# Designing an antibody Fv against a DUF4440 protein

Target, a DUF4440 domain-containing protein from Streptosporangiales: MVRHHRVIERWLSGAADPGEFAVFADAHDPGFELCAPDGRVLGAQDVLAEVRAAHGRAPGLTIDVRDVRVVAEAAGLQVVTYEEWHDGTSGRRATAVLSRGRWLHLQETRLPGGP

Starting Fv, with heavy (HC) and light (LC) chains each numbered sequentially: VH: QVQLVQSGAEVKKPGSSVKVSCKASGGTLSNTLVSWVRQAPGQGLEWMGWILSFFDITNYAQKFQGRVIITADESSNTAYMELNSLKSEDTAVYYCAKMDAEYDPTGTGRYVYFMAIWGQGTMVTVSS VL: DIVLTQTPLSLPVSLGDQASISCRSSQSLLASNGNSYIHWYLQKPGQSPKLLIYKTSNRYSGVPDRFSGSGSGTDFTLKISRVEAEDLGVYFCSQTDKSARTTFGAGTKLELK

In silico complex, binder last:
């Protein structure tokens, strides 16, 4: 969980080498779906394409992951909830489904402004 | 070729808020920085902040922190700038600008950012 | 914070003249790779700014070759080899930092004598 967010943070801020995209991509199940805060549902191909195109596009970004909880787990599946905050002023609540450690589904809801 | 079209001029009273829109055509804003810049009458250019819209990530100039809210709507390919608690000093033309980035693999692996495409500007008049 | 000082603030010219506009940074803009991250914009009367030069000397697409930029570190220059009527307006130098935060010079008005 925390390591994956460090990978995306490094990528979007431009701290990661452009050749490191595979680390992010390989963390996702081929059936991965993102349910974005605006209600769009995006498949793995679309999400990976957008992330790939955004290398270095959030200079100075810091991501703070809070309140990580495993809500359920069985047979190689985990359901995890957490909060994701950007610089302490913009946040989202997330529910993720992981299949054998790979991201299968992510649902995000926008939180009211921070502290 | 990307074009940015902004919402029309507004007249506001002190203490109110304004929300200016910036709609892109001919390309997406989702993986690019969109900056907001203002220009008071007879004055120079003042950077307010940027958004990376797909990820809803923002960066604000310290002067506007707490008063400015920059957002985007991916489905309409539109960015927004909201400025609250307006004062007469906020009378200005407000521009959105799409920033291009050029990767420089030699030194630090860093991107260089510049405002390649500008909207036509939106006049906001705050009169007491 | 970086301050960009442009000189002159007003530059009267005749068409066909060579024009030169200076931008000085309060801090060195020289990166470890030898590049400097300064940009030039032209704002014609009644229009939004348009990019002319990025990274000190690179002309943006569609910008005529009579425009050239030069400089390093703290001192930068925009030159116009032969001023045309379409070149009149206000020129701004600008820099962006590592977080894409941007500052602008106060502008230089290029105008007819």
């Amino acid at each position: 969980m925390v390591r994956h967010h460090r990978v995306i943070e490094r990528w979007l801020s431009g701290a990661a080498d452009p050749g490191e995209f595979a680390v992010f991509a390989d963390a996702h199940d081929p059936g991965f779906e993102l349910c974005a805060p605006d209600g769009r549902v995006l498949g793995a191909q679309d999400v990976l394409a957008e992330v790939r195109a955004a290398h270095g596009r959030a200079p100075g970004l810091t991501i703070d992951v809070r309140d990580v909880r495993v809500v359920a787990e069985a047979a190689g599946l985990q359901v995890v909830t957490y909060e994701e905050w950007h610089d302490g002023t913009s946040g989202r609540r997330a529910t993720a489904v992981l299949s054998r450690g790979r991201w299968l589904h992510l649902q995000e809801t926008r939180l009211p402004g921070g502290p | 070729q990307v074009q940015l079209v902004q919402s029309g001029a507004e007249v506001k009273k002190p203490g109110s808020s304004v929300k200016v829109s910036c709609k892109a055509s001919g390309g997406t804003l989702s993986n690019t920085l969109v900056s907001w810049v203002r220009q008071a009458p007879g004055q120079g250019l003042e950077w307010m902040g940027w958004i990376l819209s797909f990820f809803d990530i923002t960066n604000y100039a310290q002067k506007f922190q707490g008063r400015v809210i920059i957002t985007a709507d991916e489905s309409s390919n539109t960015a927004y700038m909201e400025l609250n608690s307006l004062k007469s000093e906020d009378t200005a033309v407000y521009y959105c600008a799409k920033m291009d980035a050029e990767y420089d693999p030699t030194g630090t692996g860093r991107y260089v950012y510049f405002m390649a495409i500008w909207g036509q500007g939106t006049m906001v008049t705050v009169s007491s | 914070d970086i301050v960009l000082t442009q000189t002159p603030l007003s530059l009267p010219v005749s068409l066909g003249d060579q024009a030169s506009i200076s931008c000085r940074s309060s801090q060195s803009l020289l990166a470890s790779n030898g590049n400097s991250y300064i940009h030039w914009y032209l704002q014609k009367p009644g229009q939004s700014p348009k990019l002319l030069i990025y990274k000190t000397s690179n002309r943006y697409s569609g910008v005529p070759d009579r425009f050239s930029g030069s400089g390093s570190g703290t001192d930068f220059t925009l030159k116009i080899s032969r001023v045309e009527a379409e070149d009149l307006g206000v020129y701004f130098c600008s820099q962006t930092d590592k977080s894409a935060r941007t500052t602008f010079g106060a502008g230089t008005k290029l105008e007819l004598k």

All structures and binding effects here are computed, and experiments might show something different.

## CDR-H1 and CDR-H2 around target Arg57 to Leu61

Trial 1 is HC Leu52→Asp + Phe54→Tyr. In CDR-H2, Leu52 rests against target Arg57 and Ala58, and Phe54 against target Leu42 and Glu50. The variant is predicted to bind far worse than the start, with no reliable placement on the target. Burying a charge at 52 or adding a hydroxyl at 54 could be costly, but their effects cannot be separated.

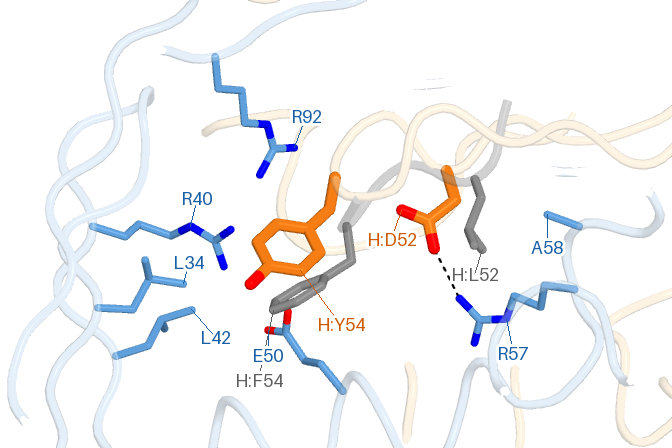
HC Leu52→Asp + Phe54→Tyr near target Leu42, Glu50, Arg57 and Ala58, with old side chains gray, new ones orange and target residues blue. Here and below, any dashes link polar atoms that lie close in one sampled model; the description keeps to bonds found in a majority of the models.

Trial 2 makes HC Leu33→Ile in CDR-H1, where the leucine contacts target Pro59. Predicted affinity is higher, and this becomes the working design. Ile33 reaches target Arg57 as well as Pro59, while HC Asn31 gains a hydrogen bond to target Glu50 and contact with Ala54. Branching closer to the backbone may let the loop settle better against the target helix.

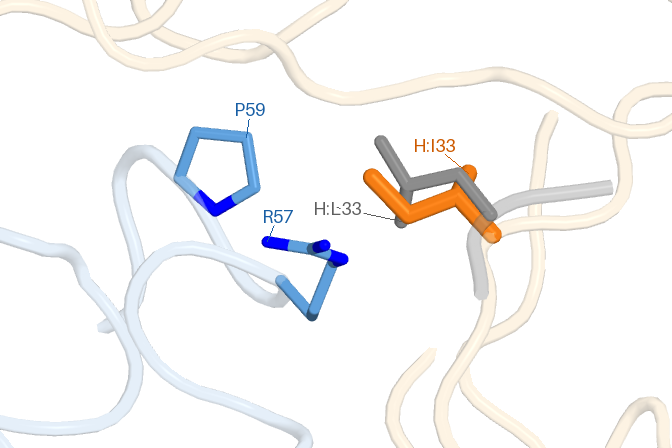
HC Leu33→Ile beside target Arg57 and Pro59.

In trial 3, HC Ile57→Leu changes a CDR-H2 residue nestled against target Ala58, Leu61 and His86. The mutation is expected to hurt greatly and is dropped. No bound arrangement is modelled with confidence. Since both residues are hydrophobic and equal in size, the site probably depends on isoleucine's shape.

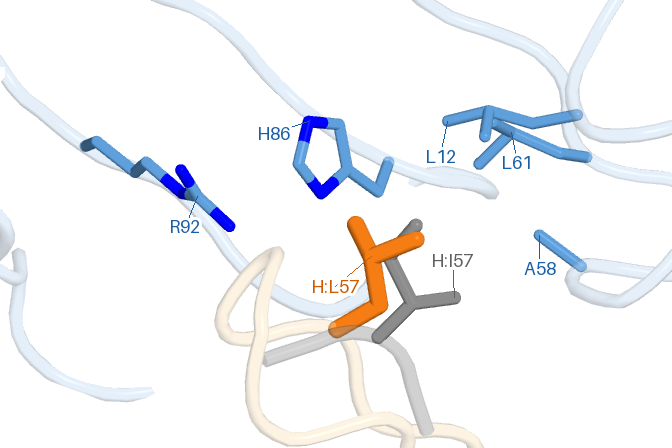
HC Ile57→Leu among target Ala58, Leu61 and His86.

## CDR-L2 and CDR-H3

Trial 4, LC Thr56→Val, alters a CDR-L2 residue with no persistent target contact. It is predicted to be neutral and is not kept. Valine does not engage the target either, consistent with a similarly sized replacement outside the interface.

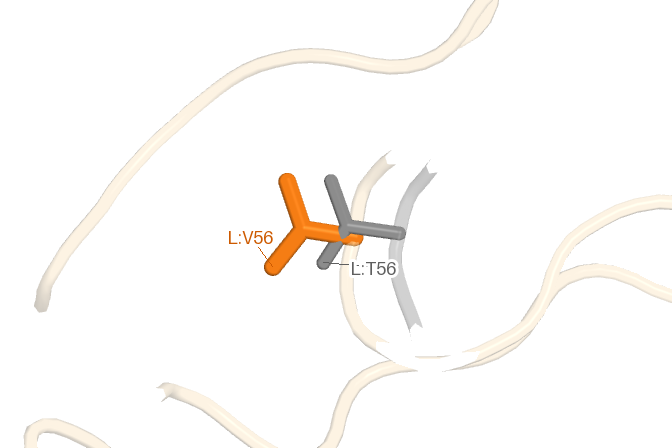
LC Thr56→Val, with no target residue close enough to show.

Trial 5 is HC Tyr111→Asn in CDR-H3. The tyrosine lies against target His55 and Gly56 and hydrogen-bonds to the backbone and side chain of His55. Predicted affinity is much lower, so tyrosine stays. The new contacts are uncertain, but asparagine likely lacks the reach for those hydrogen bonds and the flat surface for packing.

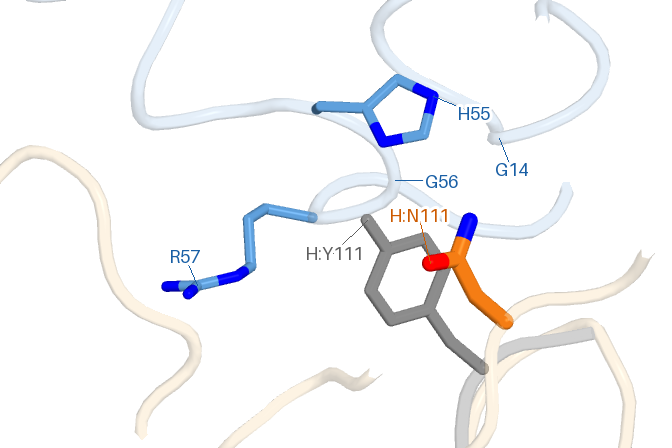
HC Tyr111→Asn near target Gly14, His55 and Gly56.

Trial 6 introduces HC Met99→Ile at a CDR-H3 position without lasting target contact. The variant is predicted to bind better and becomes the working design. Ile99 also stays out of the interface, so contacts do not explain the gain; an effect on loop shape is possible.

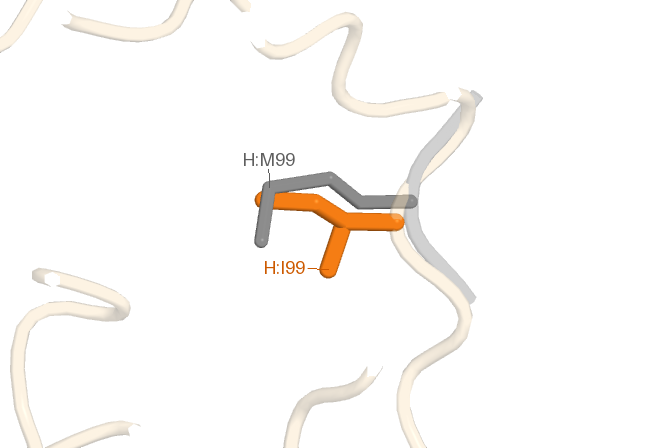
HC Met99→Ile, with no target residue within drawing range.

## CDR-H2 at target Leu12, Val51 and Ala54

Trial 7 combines HC Phe55→Gln + Asn59→Asp. Phe55 sits against target Leu12, Val51 and Ala54, and its backbone hydrogen-bonds to target Arg92. Asn59 only grazes target Pro59. The pair is predicted to be strongly deleterious and is discarded. The Fv has no dependable placement, which could reflect the lost ring, the added charge or both.

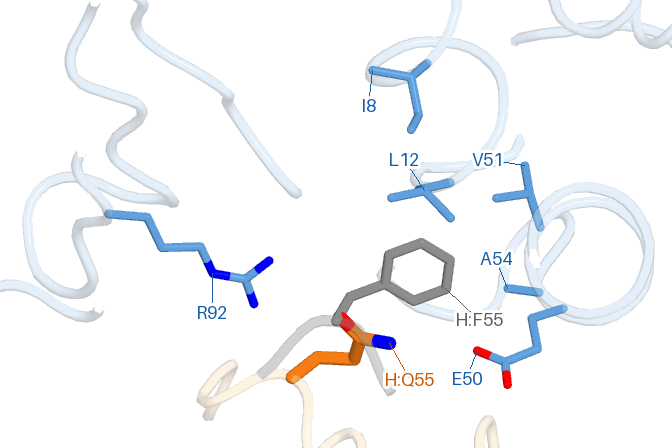
HC Phe55→Gln among target Leu12, Val51, Ala54 and Arg92.

Trial 8 makes HC Phe55→Gln alone, on that same nonpolar patch. Predicted affinity is far lower than for the working design, and phenylalanine stays. The binding geometry is again uncertain. This mutation suffices for a large loss, probably because a polar amide is a poor partner for hydrocarbon side chains.

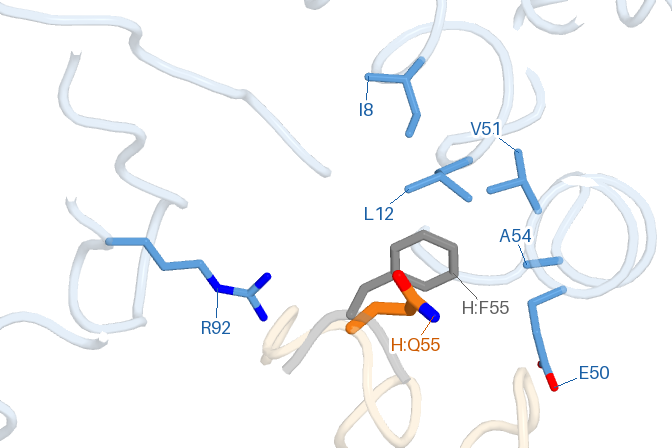
HC Phe55→Gln laid onto the earlier design's pose, near target Leu12, Val51 and Ala54.

Trial 9, HC Phe55→Val + Thr58→Arg, replaces the same ring and a threonine that brushes target Asp87. The pair is expected to hurt severely and is rejected. No convincing complex emerges. Valine may be too small to cover the patch despite being hydrophobic, though the bulky arginine could also contribute.

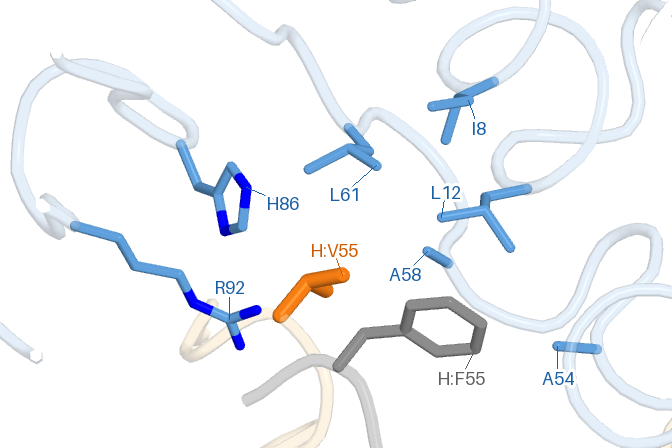
HC Phe55→Val near target Ile8, Leu12, Ala54 and Arg92.

## Around the target loop from His55 to Gly60

Trial 10 makes HC Ala101→Asn in CDR-H3, where alanine contacts target Arg57. The variant is predicted to bind much worse and is set aside. Yet Asn101 and the backbone of HC Asn31 both form hydrogen bonds to target Arg57, and HC Ile33 regains packing against target Pro59. These contacts do not explain the loss; crowding or stripping water from the amide may outweigh them.

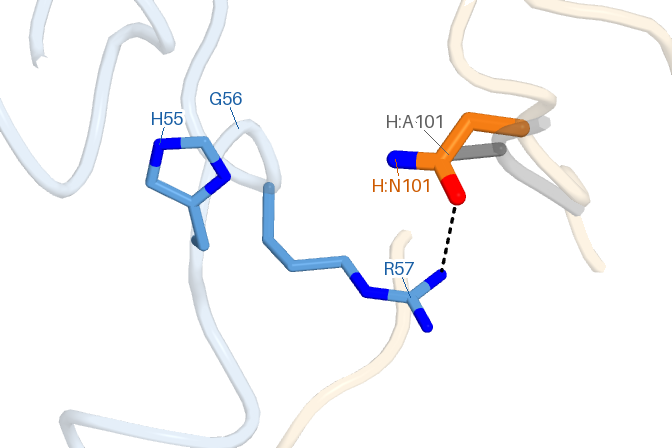
HC Ala101→Asn beside target His55, Gly56 and Arg57.

In trial 11, HC Asn59→Gln lengthens the CDR-H2 residue that skims target Pro59. Predicted affinity is about unchanged, and asparagine stays. Glutamine brushes target Asp87 instead, apparently trading one marginal contact for another.

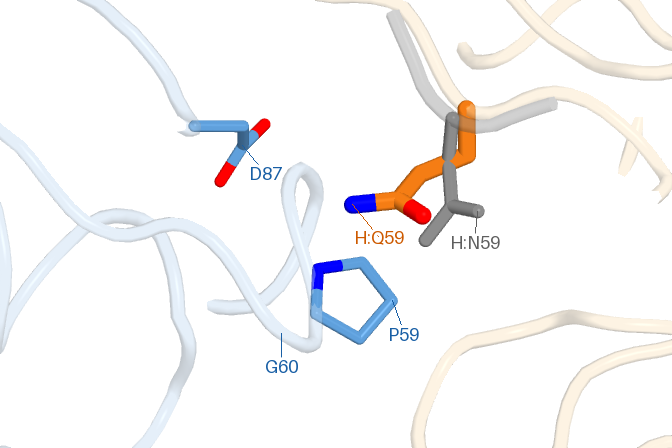
HC Asn59→Gln near target Pro59, Gly60 and Asp87.

Trial 12 is HC Trp50→Glu + LC Ala100→Phe. The CDR-H2 tryptophan covers target Ala58 and Pro59, while the CDR-L3 alanine just reaches Pro59. The combination is predicted to be highly deleterious and is dropped. Its contacts cannot be assigned reliably. A carboxylate likely suits this nonpolar surface poorly, and the added phenyl ring might crowd it.

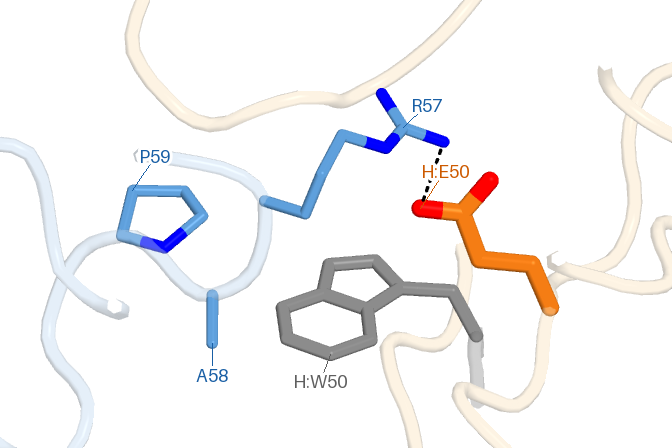
HC Trp50→Glu beside target Arg57, Ala58 and Pro59.

Trial 13, HC Trp50→Met, changes only the ring over target Ala58 and Pro59. Predicted affinity is lower, so tryptophan is retained. Methionine merely grazes target Arg57, and LC Ala100 gains packing against Pro59. A flexible chain seems unable to replace the broad indole face.

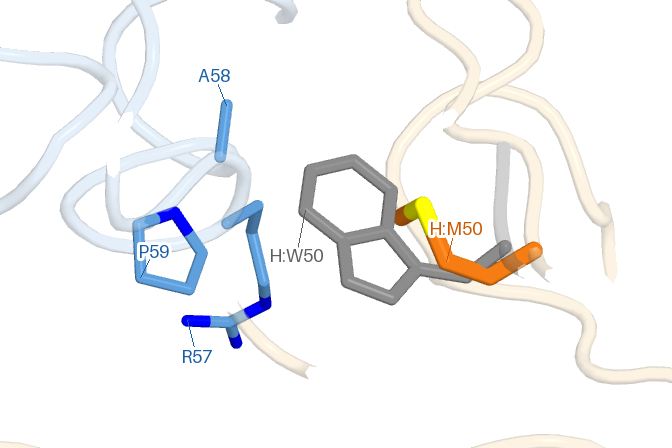
HC Trp50→Met beside target Arg57, Ala58 and Pro59.

Trial 14 pairs HC Tyr111→Ser + LC Lys98→Ile. The tyrosine engages target His55 and Gly56, and the CDR-L3 lysine lightly touches target Pro59 and Gly60. The variant is predicted to bind far worse and is not kept. It has no well-defined placement. Losing the tyrosine is a plausible cause given trial 5, although the LC mutation's share is unknown.

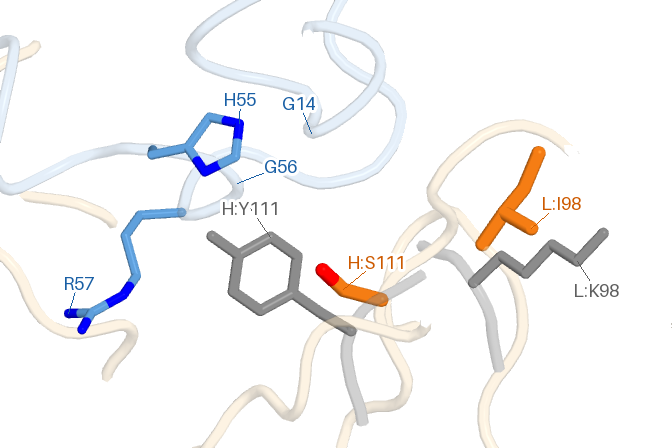
HC Tyr111→Ser + LC Lys98→Ile, shown with target His55, Gly56 and Arg57.

Trial 15 is HC Ile33→Ala + LC Thr56→Val. In the working design, Ile33 leans on target Arg57, and Thr56 has no regular target contact. The pair is predicted to be beneficial, and both mutations carry forward. Ala33 hardly reaches Arg57, and Val56 remains outside the interface. Since the LC mutation was neutral in trial 4, alanine is the likelier contributor. Like isoleucine, it may accommodate neighboring residues better than leucine does, with direct packing mattering little.

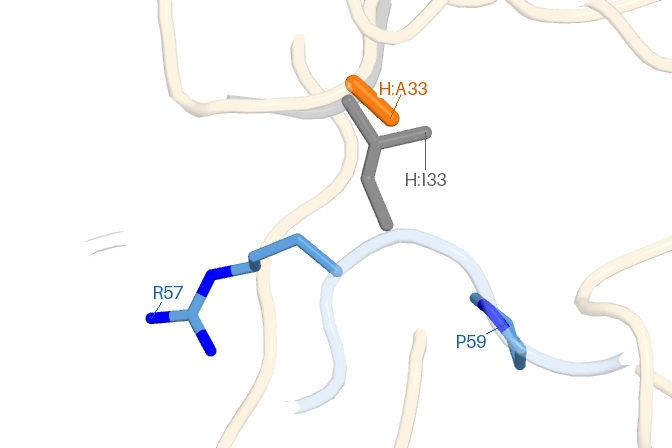
HC Ile33→Ala beside target Arg57 and Pro59.

## Charged target residues Glu50, Arg92 and Arg110

Trial 16 makes HC Phe54→Glu + Asp56→Gln in CDR-H2. Phe54 contacts target Leu42 and Glu50, while Asp56 forms salt bridges with target Arg92 and Arg110. The pair is expected to hurt greatly and is discarded. The modelled complex is unreliable. Placing an acid beside Glu50 and removing the charge that faces the arginines are both plausible causes.

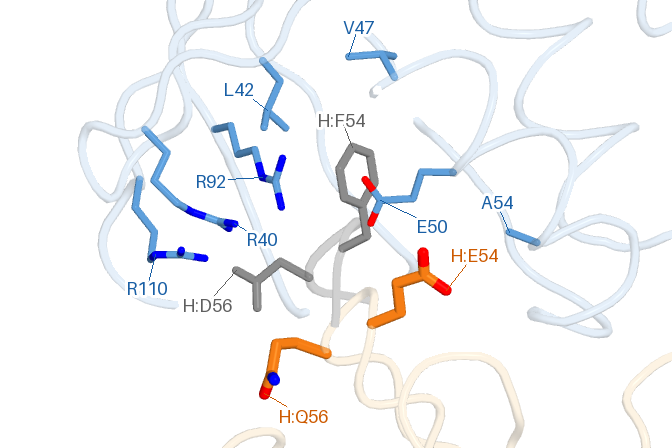
HC Phe54→Glu + Asp56→Gln near target Leu42, Glu50, Arg92 and Arg110.

Trial 17 is HC Asn31→Asp + LC Ala100→Met. Asn31 in CDR-H1 hydrogen-bonds to target Glu50 and lies against Ala53 and Ala54; Ala100 grazes target Pro59. Predicted affinity is lower, and the working design stands. Asp31 keeps the Ala53 contact but puts a negative charge near Glu50. Met100 packs against Pro59, while HC Trp50 loses that contact and HC Leu52 loses target Ala58. Charge repulsion, displacement by methionine or both may be responsible.

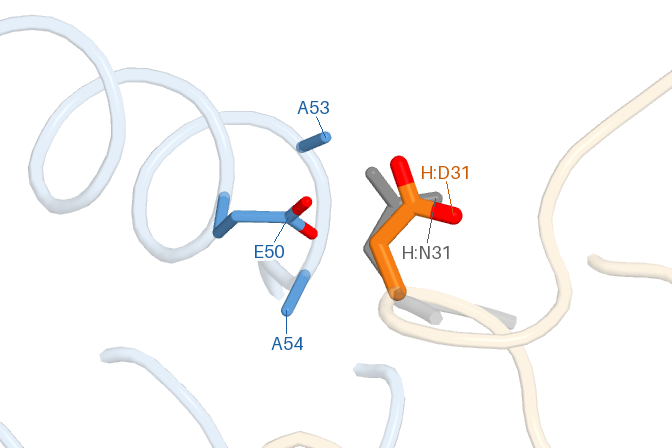
HC Asn31→Asp near target Glu50, Ala53 and Ala54.

## The whole interface

The best design comes from trial 15 and differs from the start by HC Leu33→Ala + HC Met99→Ile + LC Thr56→Val. It is predicted to bind far better than the starting Fv, with moderate confidence in the modelled interface.

Final sequence: VH: QVQLVQSGAEVKKPGSSVKVSCKASGGTLSNTAVSWVRQAPGQGLEWMGWILSFFDITNYAQKFQGRVIITADESSNTAYMELNSLKSEDTAVYYCAKIDAEYDPTGTGRYVYFMAIWGQGTMVTVSS VL: DIVLTQTPLSLPVSLGDQASISCRSSQSLLASNGNSYIHWYLQKPGQSPKLLIYKVSNRYSGVPDRFSGSGSGTDFTLKISRVEAEDLGVYFCSQTDKSARTTFGAGTKLELK

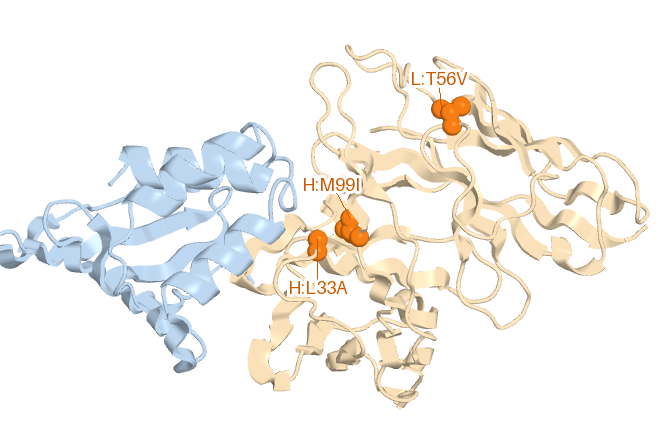
The final complex, with the target pale blue, the binder pale orange and side chains that differ from the start as orange spheres.

The predictions favor an interface carried by the HC, with a largely hydrophobic CDR-H2. They prefer broad aromatic side chains at HC 50, over target Ala58 and Pro59, and at HC 55, against target Leu12, Val51 and Ala54, along with isoleucine at HC 57. In CDR-H3, they favor the ring and hydroxyl of Tyr111 at target His55, and a small Ala101 beside target Arg57. Paired mutations give less direct support for hydrophobic HC Leu52 and Phe54, acidic HC Asp56 facing the target arginines, and neutral HC Asn31 beside target Glu50. HC Ser30, Glu74 and Tyr113 also make contacts, and HC Arg110 forms a salt bridge with target Asp17, but these positions are untested.

The predicted gains come with modest changes around this core, notably alanine at HC 33 and isoleucine at HC 99. The predictions argue against shrinking the aromatic contacts or making them polar, placing acids near target Glu50, and assuming that an extra hydrogen bond will help.